Point mutations in a nanobody modelled against a Leucobacter OB domain protein

The target was the transport-associated OB type 2 domain-containing protein from a Leucobacter species.

Target sequence: MATFAGDGNLFPVTHARPGSGGTVVATPIGNFESTMQVDSPSTVLVRPEDVQIVERHAGIESRVRSTFYYGATLEVELELGEVVVHATTAGTRAEQIAAGDLVGIRVAPDNVILLSGEGS

Starting nanobody (numbered sequentially, not by an antibody scheme): QVQLQESGGGLVQAGDSLRLSCAASGRTSSINKMGWFRQAPGKEREFVAASSLSPYYADSVKGRFTISRNNAKNTVYLQMNSLKPEDTAVYYCVAGVNFIVEADLEDGFGVYWGQGTQVTVSS

Here is the predicted structure of the unmutated complex.
Amino acid sequence: MATFAGDGNLFPVTHARPGSGGTVVATPIGNFESTMQVDSPSTVLVRPEDVQIVERHAGIESRVRSTFYYGATLEVELELGEVVVHATTAGTRAEQIAAGDLVGIRVAPDNVILLSGEGS
Amino acid sequence: QVQLQESGGGLVQAGDSLRLSCAASGRTSSINKMGWFRQAPGKEREFVAASSLSPYYADSVKGRFTISRNNAKNTVYLQMNSLKPEDTAVYYCVAGVNFIVEADLEDGFGVYWGQGTQVTVSS
């Protein structure tokens, strides 16, 4: 179950393995690659500004639930099954992104943050 | 652990139709997306069709191929009409949580592949 915790999208890690440049993790919305080397990651953290909205099949497939235009920025809510992902992108994209659209999401490996253990 | 079993391949003539089936078994509750790739001799594996939020097709098969899914049976079908010699390939079923069509997909890590079924279209 993934949640949005103020300043980030949180996804539980269901499985992890070493990758060529870090760690590959499986989550309820799909796989992510991270440049972090973490033995037992429990959670993926992705900031909204690090969620790239791309062509539907070039990323993890999602549906735009809503958009909120703030001038310089556009905030986008994306549905992936029962999970909602929050993205922040340039306000100029308001003309290209509308509720109901099918899009893809992508996150650069440097921006996939892996958390492990409790606390901290 | 998900196993995929394809069926329905064969030898047909140009213009004929075939219907491929792929049944998923095992831990299927996490599968949100199923689809088909194909690989012709000497070529790289290429995307054909996928079914998730809605059907999606490669340009080369649009209008000729139809993907459908029976969720109760965890089975995906590919209806291939107006077959051409260029459609000759091994057709692979793929299933997973939300695999990315344009990515290099790794078997056994949330994305699962069938063994393939041969489709041969003679001119």

All structures and outcomes below were computed, and none rests on a measured affinity.

(1) As far as predicted binding went, F109Y was detrimental relative to the starting design. In the binder's CDR3, F109 lay against target strand residues H15, A16, R17, V24, V25, A26 and N31, with a backbone hydrogen bond to N31. The tyrosine variant could not be placed reliably on the target. The site may have had no room or polar partner for the added hydroxyl. The starting design remained the current lead.

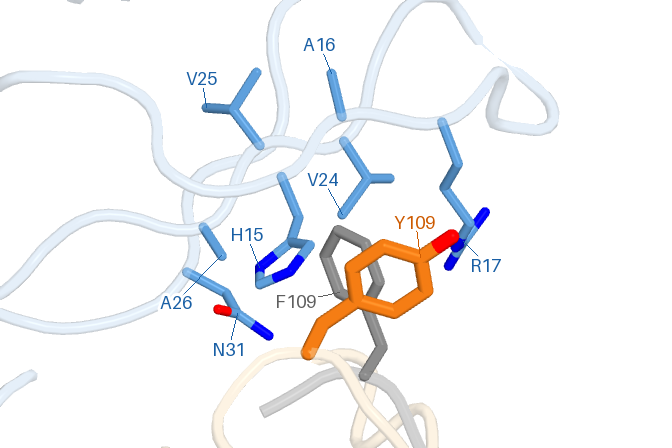
F109Y, with the old side chain in gray, the new one in orange and target residues H15–R17, V24–A26 and N31 in blue. These views use one predicted model apiece and draw its polar contacts as dashes; the description keeps to bonds found in a majority of the models.

(2) Taken on its own, L105T appeared to be binding-neutral in the model. Neither leucine nor threonine at this CDR3 position made a lasting contact with the target, which probably explained the tolerance. Binder I100 lost its contact with target I60 at no evident cost. The mutation was not kept.

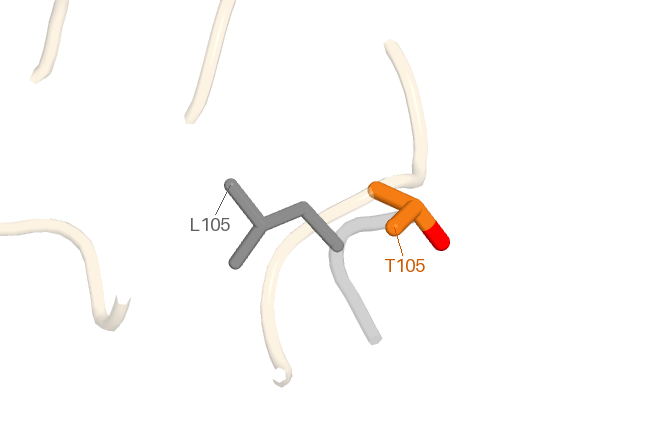
L105T, with no target residue near enough to be shown.

(3) The binder was modified through S54W, and its predicted affinity fell. S54 in CDR2 had hydrogen-bonded to target R56 through both its backbone and its side chain. With tryptophan, the binding mode became uncertain. The large indole probably could not fit where the backbone approached R56 so closely, and serine was retained.

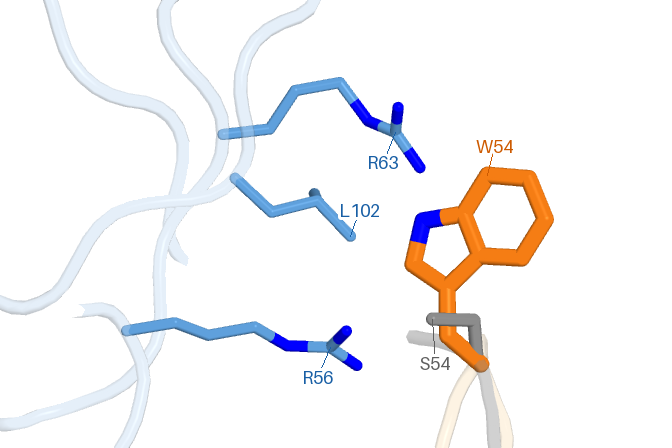
S54W laid onto the earlier design's pose, beside target R56, R63 and L102.

(4) For modelled binding, S52E was detrimental. The CDR2 serine had formed a hydrogen bond with target E61, and the variant yielded no dependable model of the complex. Glutamate would have set a longer, negatively charged side chain against another carboxylate, plausibly turning an attraction into a repulsion. The current lead was unchanged.

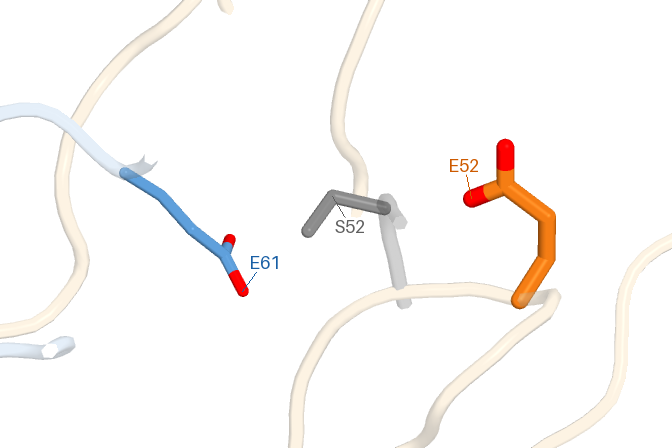
S52E laid onto the earlier design's pose, beside target E61.

(5) On its own, F109Q was predicted to disfavor binding. The phenyl ring that had covered the target strands around A16, V24 and A26 gave way to a flexible amide, and no clear bound arrangement emerged. Together with F109Y, this suggested that the patch preferred a wholly nonpolar side chain, so phenylalanine stayed.

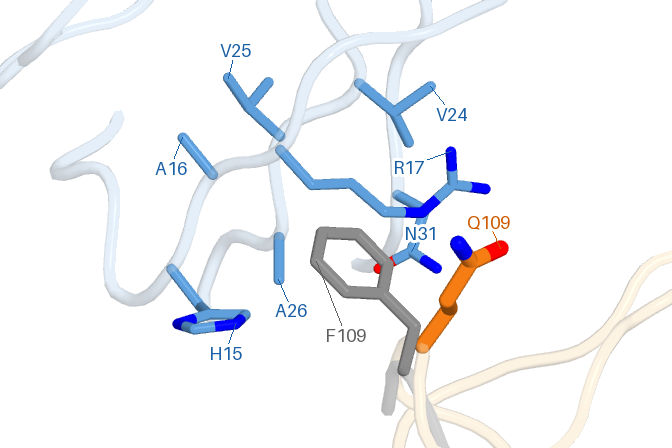
F109Q laid onto the earlier design's pose, among target H15–R17, V24–A26 and N31.

(6) With I100G, the binder's expected affinity fell. I100 in CDR3 had rested on target A58, G59 and I60, where a helix leads through a short loop into a strand. The glycine variant's position on the target was poorly defined. Removing the side chain probably cost hydrophobic packing and may also have loosened CDR3. The mutation was discarded.

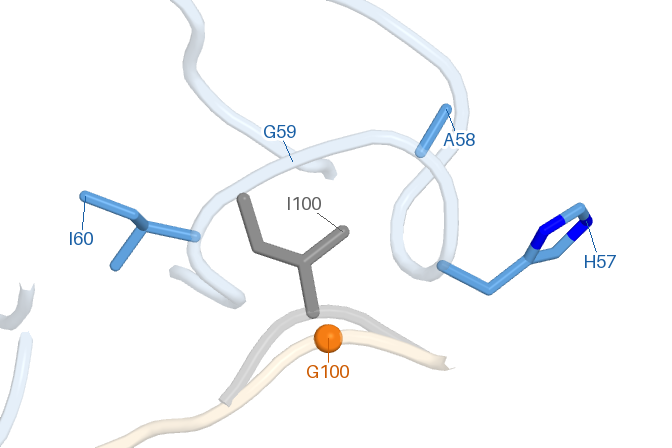
I100G, shown with target H57, A58, G59 and I60.

(7) In terms of predicted binding, Y56L was beneficial. Tyrosine at this CDR2 position had packed against H57 in the target helix, and leucine did the same. The contacts therefore did not explain the gain, although a smaller aliphatic side chain may have fitted the helix more comfortably. This variant became the current lead.

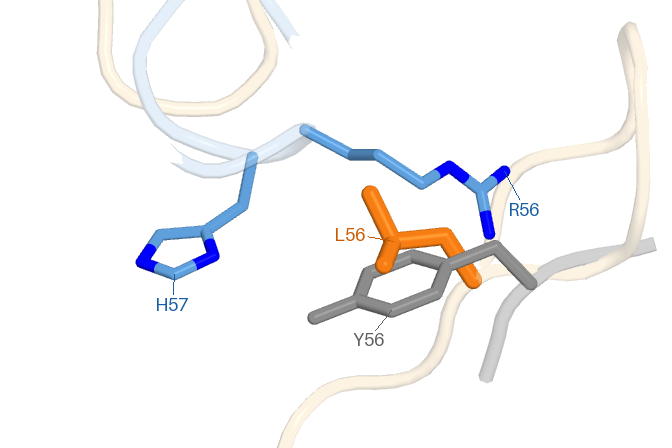
Y56L, shown with target R56 and H57.

(8) Added alone to the current lead, I100V appeared to favor binding in the model. Valine kept all of isoleucine's partners, target A58, G59 and I60, leaving no obvious cause for the improvement. Read alongside I100G, the result suggested that this surface needed some hydrophobic bulk but was best matched by a compact branched residue. I100V was carried forward with Y56L.

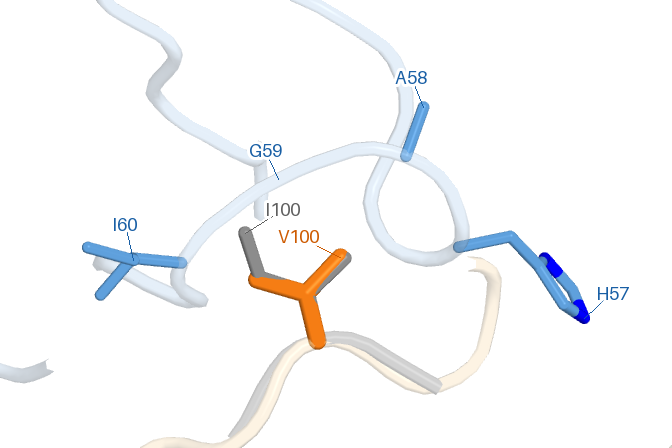
I100V, shown with target H57, A58, G59 and I60.

(9) S54A was introduced next, and the computed affinity rose. Alanine gave up the serine's side-chain hydrogen bond to target R56 but kept the backbone one, and neighboring binder residue P55 gained its own backbone hydrogen bond to R56. The hydroxyl thus seemed dispensable. A small side chain may have let the CDR2 backbone settle against the arginine, consistent with the result for tryptophan. S54A joined the current lead.

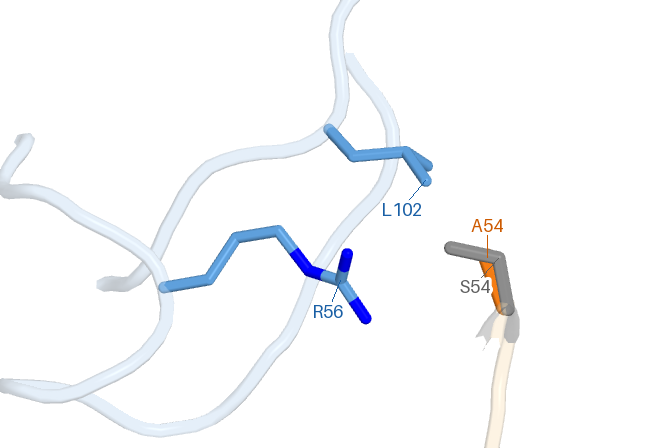
S54A, shown with target R56 and L102.

(10) As for predicted binding, G110N was beneficial. Glycine at this CDR3 position had only grazed target N31. Asparagine lay against target A26 and formed hydrogen bonds with N31 and the backbone of T27. Its short amide appeared well suited to these polar groups, extending the interface beside binder F109. The current lead now carried S54A/Y56L/I100V/G110N.

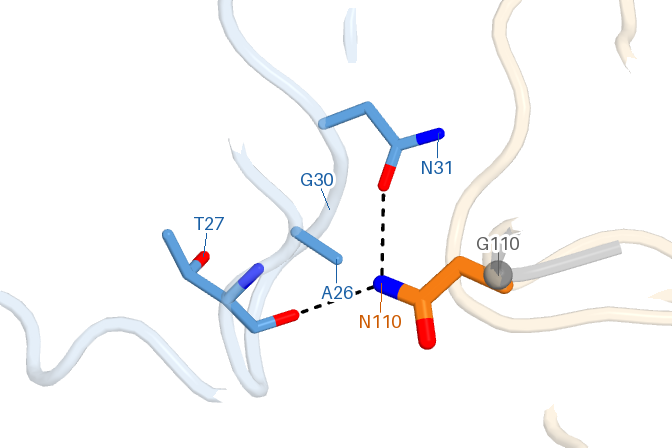
G110N, shown with target A26, T27, G30 and N31.

(11) Taken by itself, V101T appeared to disfavor modelled binding. V101 in CDR3 had packed against target H57, whereas threonine scarcely reached it. The two side chains have similar shapes, so the loss probably came from exchanging a methyl group for a hydroxyl next to the histidine ring. Valine was retained.

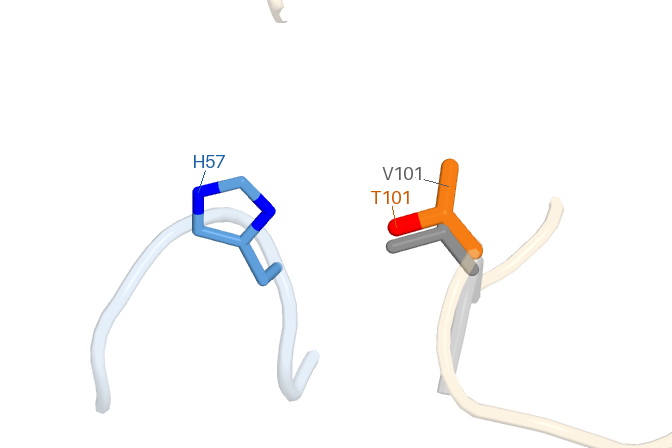
V101T, shown with target H57.

(12) The binder was altered through L56Y, restoring the original residue, and its predicted affinity fell. In the current lead, L56 contacted both target R56 and H57, but tyrosine contacted only H57. Binder framework residue F47 also lost its contact with H57, and binder E102 lost a backbone-to-backbone hydrogen bond to it. The larger ring may have kept the helix from seating closely. Leucine stayed, in agreement with variant 7.

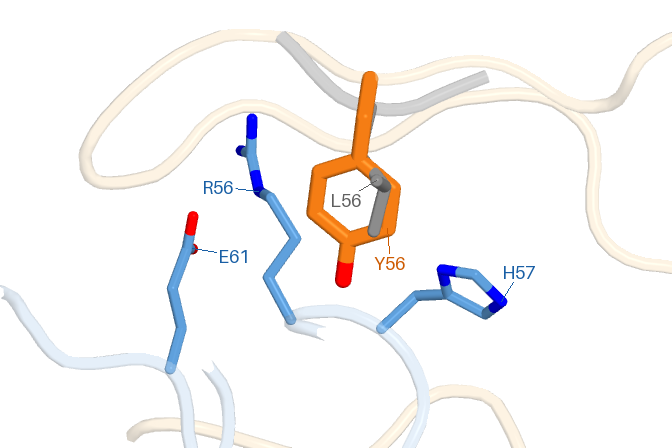
L56Y, shown with target R56, H57 and E61.

(13) Where predicted binding was concerned, N98E was strongly detrimental. In the current lead, this CDR3 asparagine packed against target I29 and I60 and hydrogen-bonded to the I29 backbone. Glutamate kept only the I60 contact. Elsewhere, binder F47, L56 and V100 lost contact with target H57, R56 and I60, respectively. A longer, charged side chain was probably ill suited to the space between two isoleucines, and its effect seemed to spread across the interface. It was not adopted.

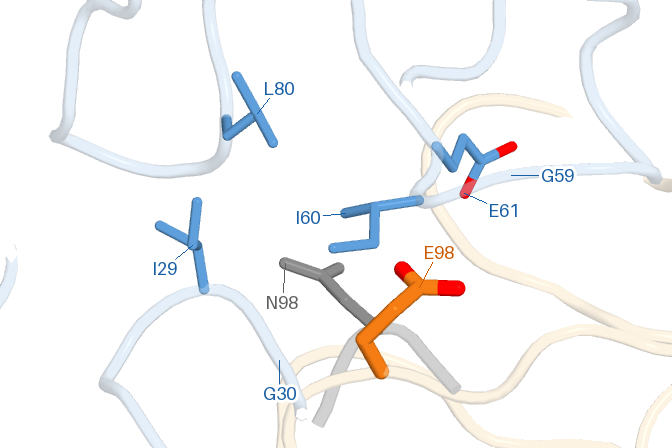
N98E, shown with target I29, G30, G59, I60, E61 and L80.

(14) Considered alone, L56I was predicted to disfavor binding. Leucine had touched both target R56 and H57, while isoleucine touched only R56. The contact between binder F47 and target H57 disappeared, as did the backbone hydrogen bond from binder P55 to target R56. Since both tyrosine and isoleucine fared worse, leucine's particular shape seemed to matter more than hydrophobicity alone. The current lead stood.

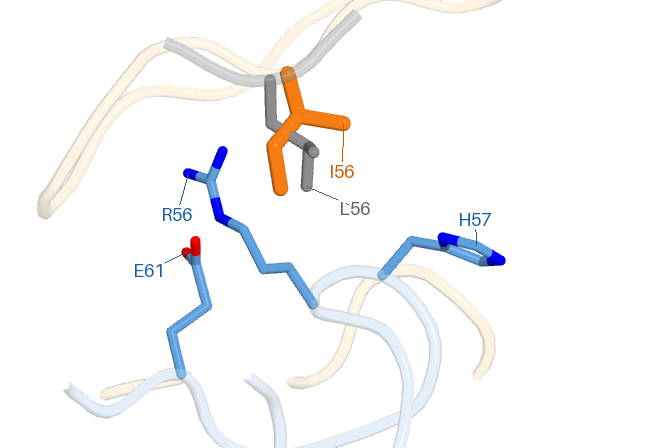
L56I, shown with target R56, H57 and E61.

(15) When the binder was modified through Y57F, its expected affinity held steady. This CDR2 tyrosine had only brushed target H57, and phenylalanine made no persistent contact with the target. The hydroxyl apparently contributed little at the edge of the interface, and the mutation was not carried forward.

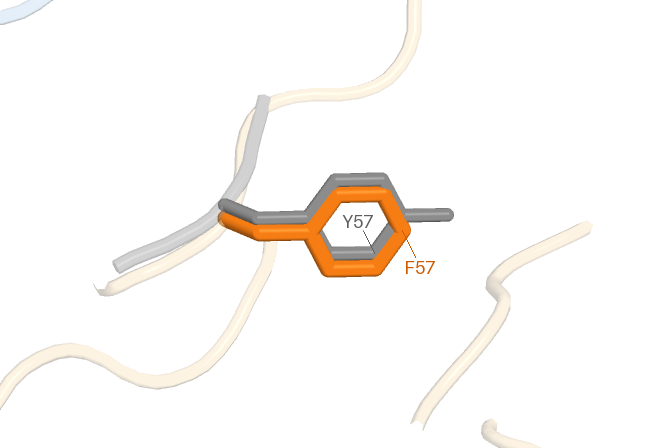
Y57F, with no target residue within drawing range.

(16) For computed binding, E102R was strongly detrimental. E102 in CDR3 had lain against target H57 and A58 and shared a backbone-to-backbone hydrogen bond with H57. Arginine maintained none of these contacts. No salt bridge was lost, so charge reversal was not necessarily the cause; the longer side chain may instead have displaced this part of the loop from the helix. Glutamate was retained.

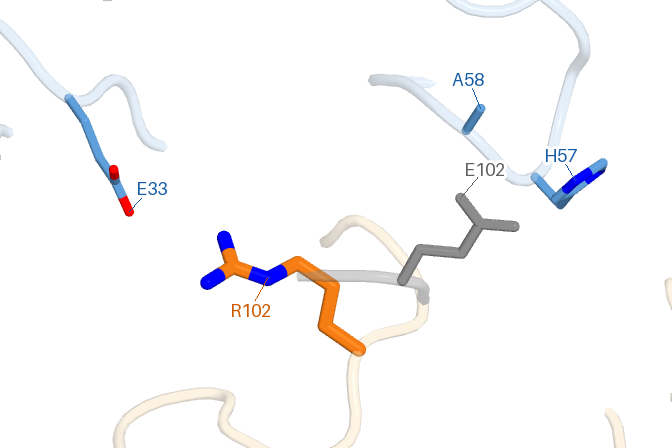
E102R, shown with target E33, H57 and A58.

The best design overall was S54A/Y56L/I100V/G110N. It was predicted to bind far better than the starting nanobody, and its interface was modelled with confidence.

Final sequence: QVQLQESGGGLVQAGDSLRLSCAASGRTSSINKMGWFRQAPGKEREFVAASSLAPLYADSVKGRFTISRNNAKNTVYLQMNSLKPEDTAVYYCVAGVNFVVEADLEDGFNVYWGQGTQVTVSS

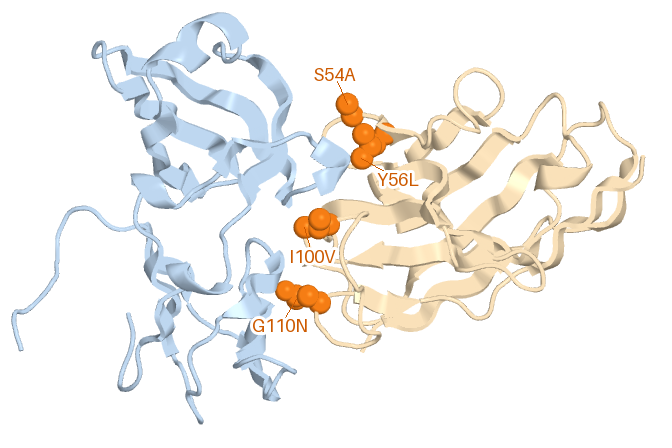
The whole final complex, with the target in pale blue, the binder in pale orange and the side chains that differ from the start as orange spheres.

The predictions favored a binder that engaged two regions of this target. Along the target's R56–E61 segment, they favored small or moderately sized nonpolar binder residues: alanine at 54, leucine at 56 and valines at 100 and 101. Binder S52 supplied a hydrogen bond to target E61, binder E102 lay against target H57 and A58, and the neutral amide of binder N98 spanned target I29 and I60. On the target strands around A16 and A26, the preferred binder residues were phenylalanine at 109 and a hydrogen-bonding asparagine at 110. Salt bridges from binder K33 to target E61 and from binder E106 to target R17 were present in both the starting and final models but were not tested.

The predictions disfavored bulk at binder position 54, tyrosine or isoleucine at 56, loss of the side chain at 100, added polarity at 101 or 109, glutamate at 52 or 98, and arginine at 102. The single substitutions tried at binder positions 57 and 105 made little difference.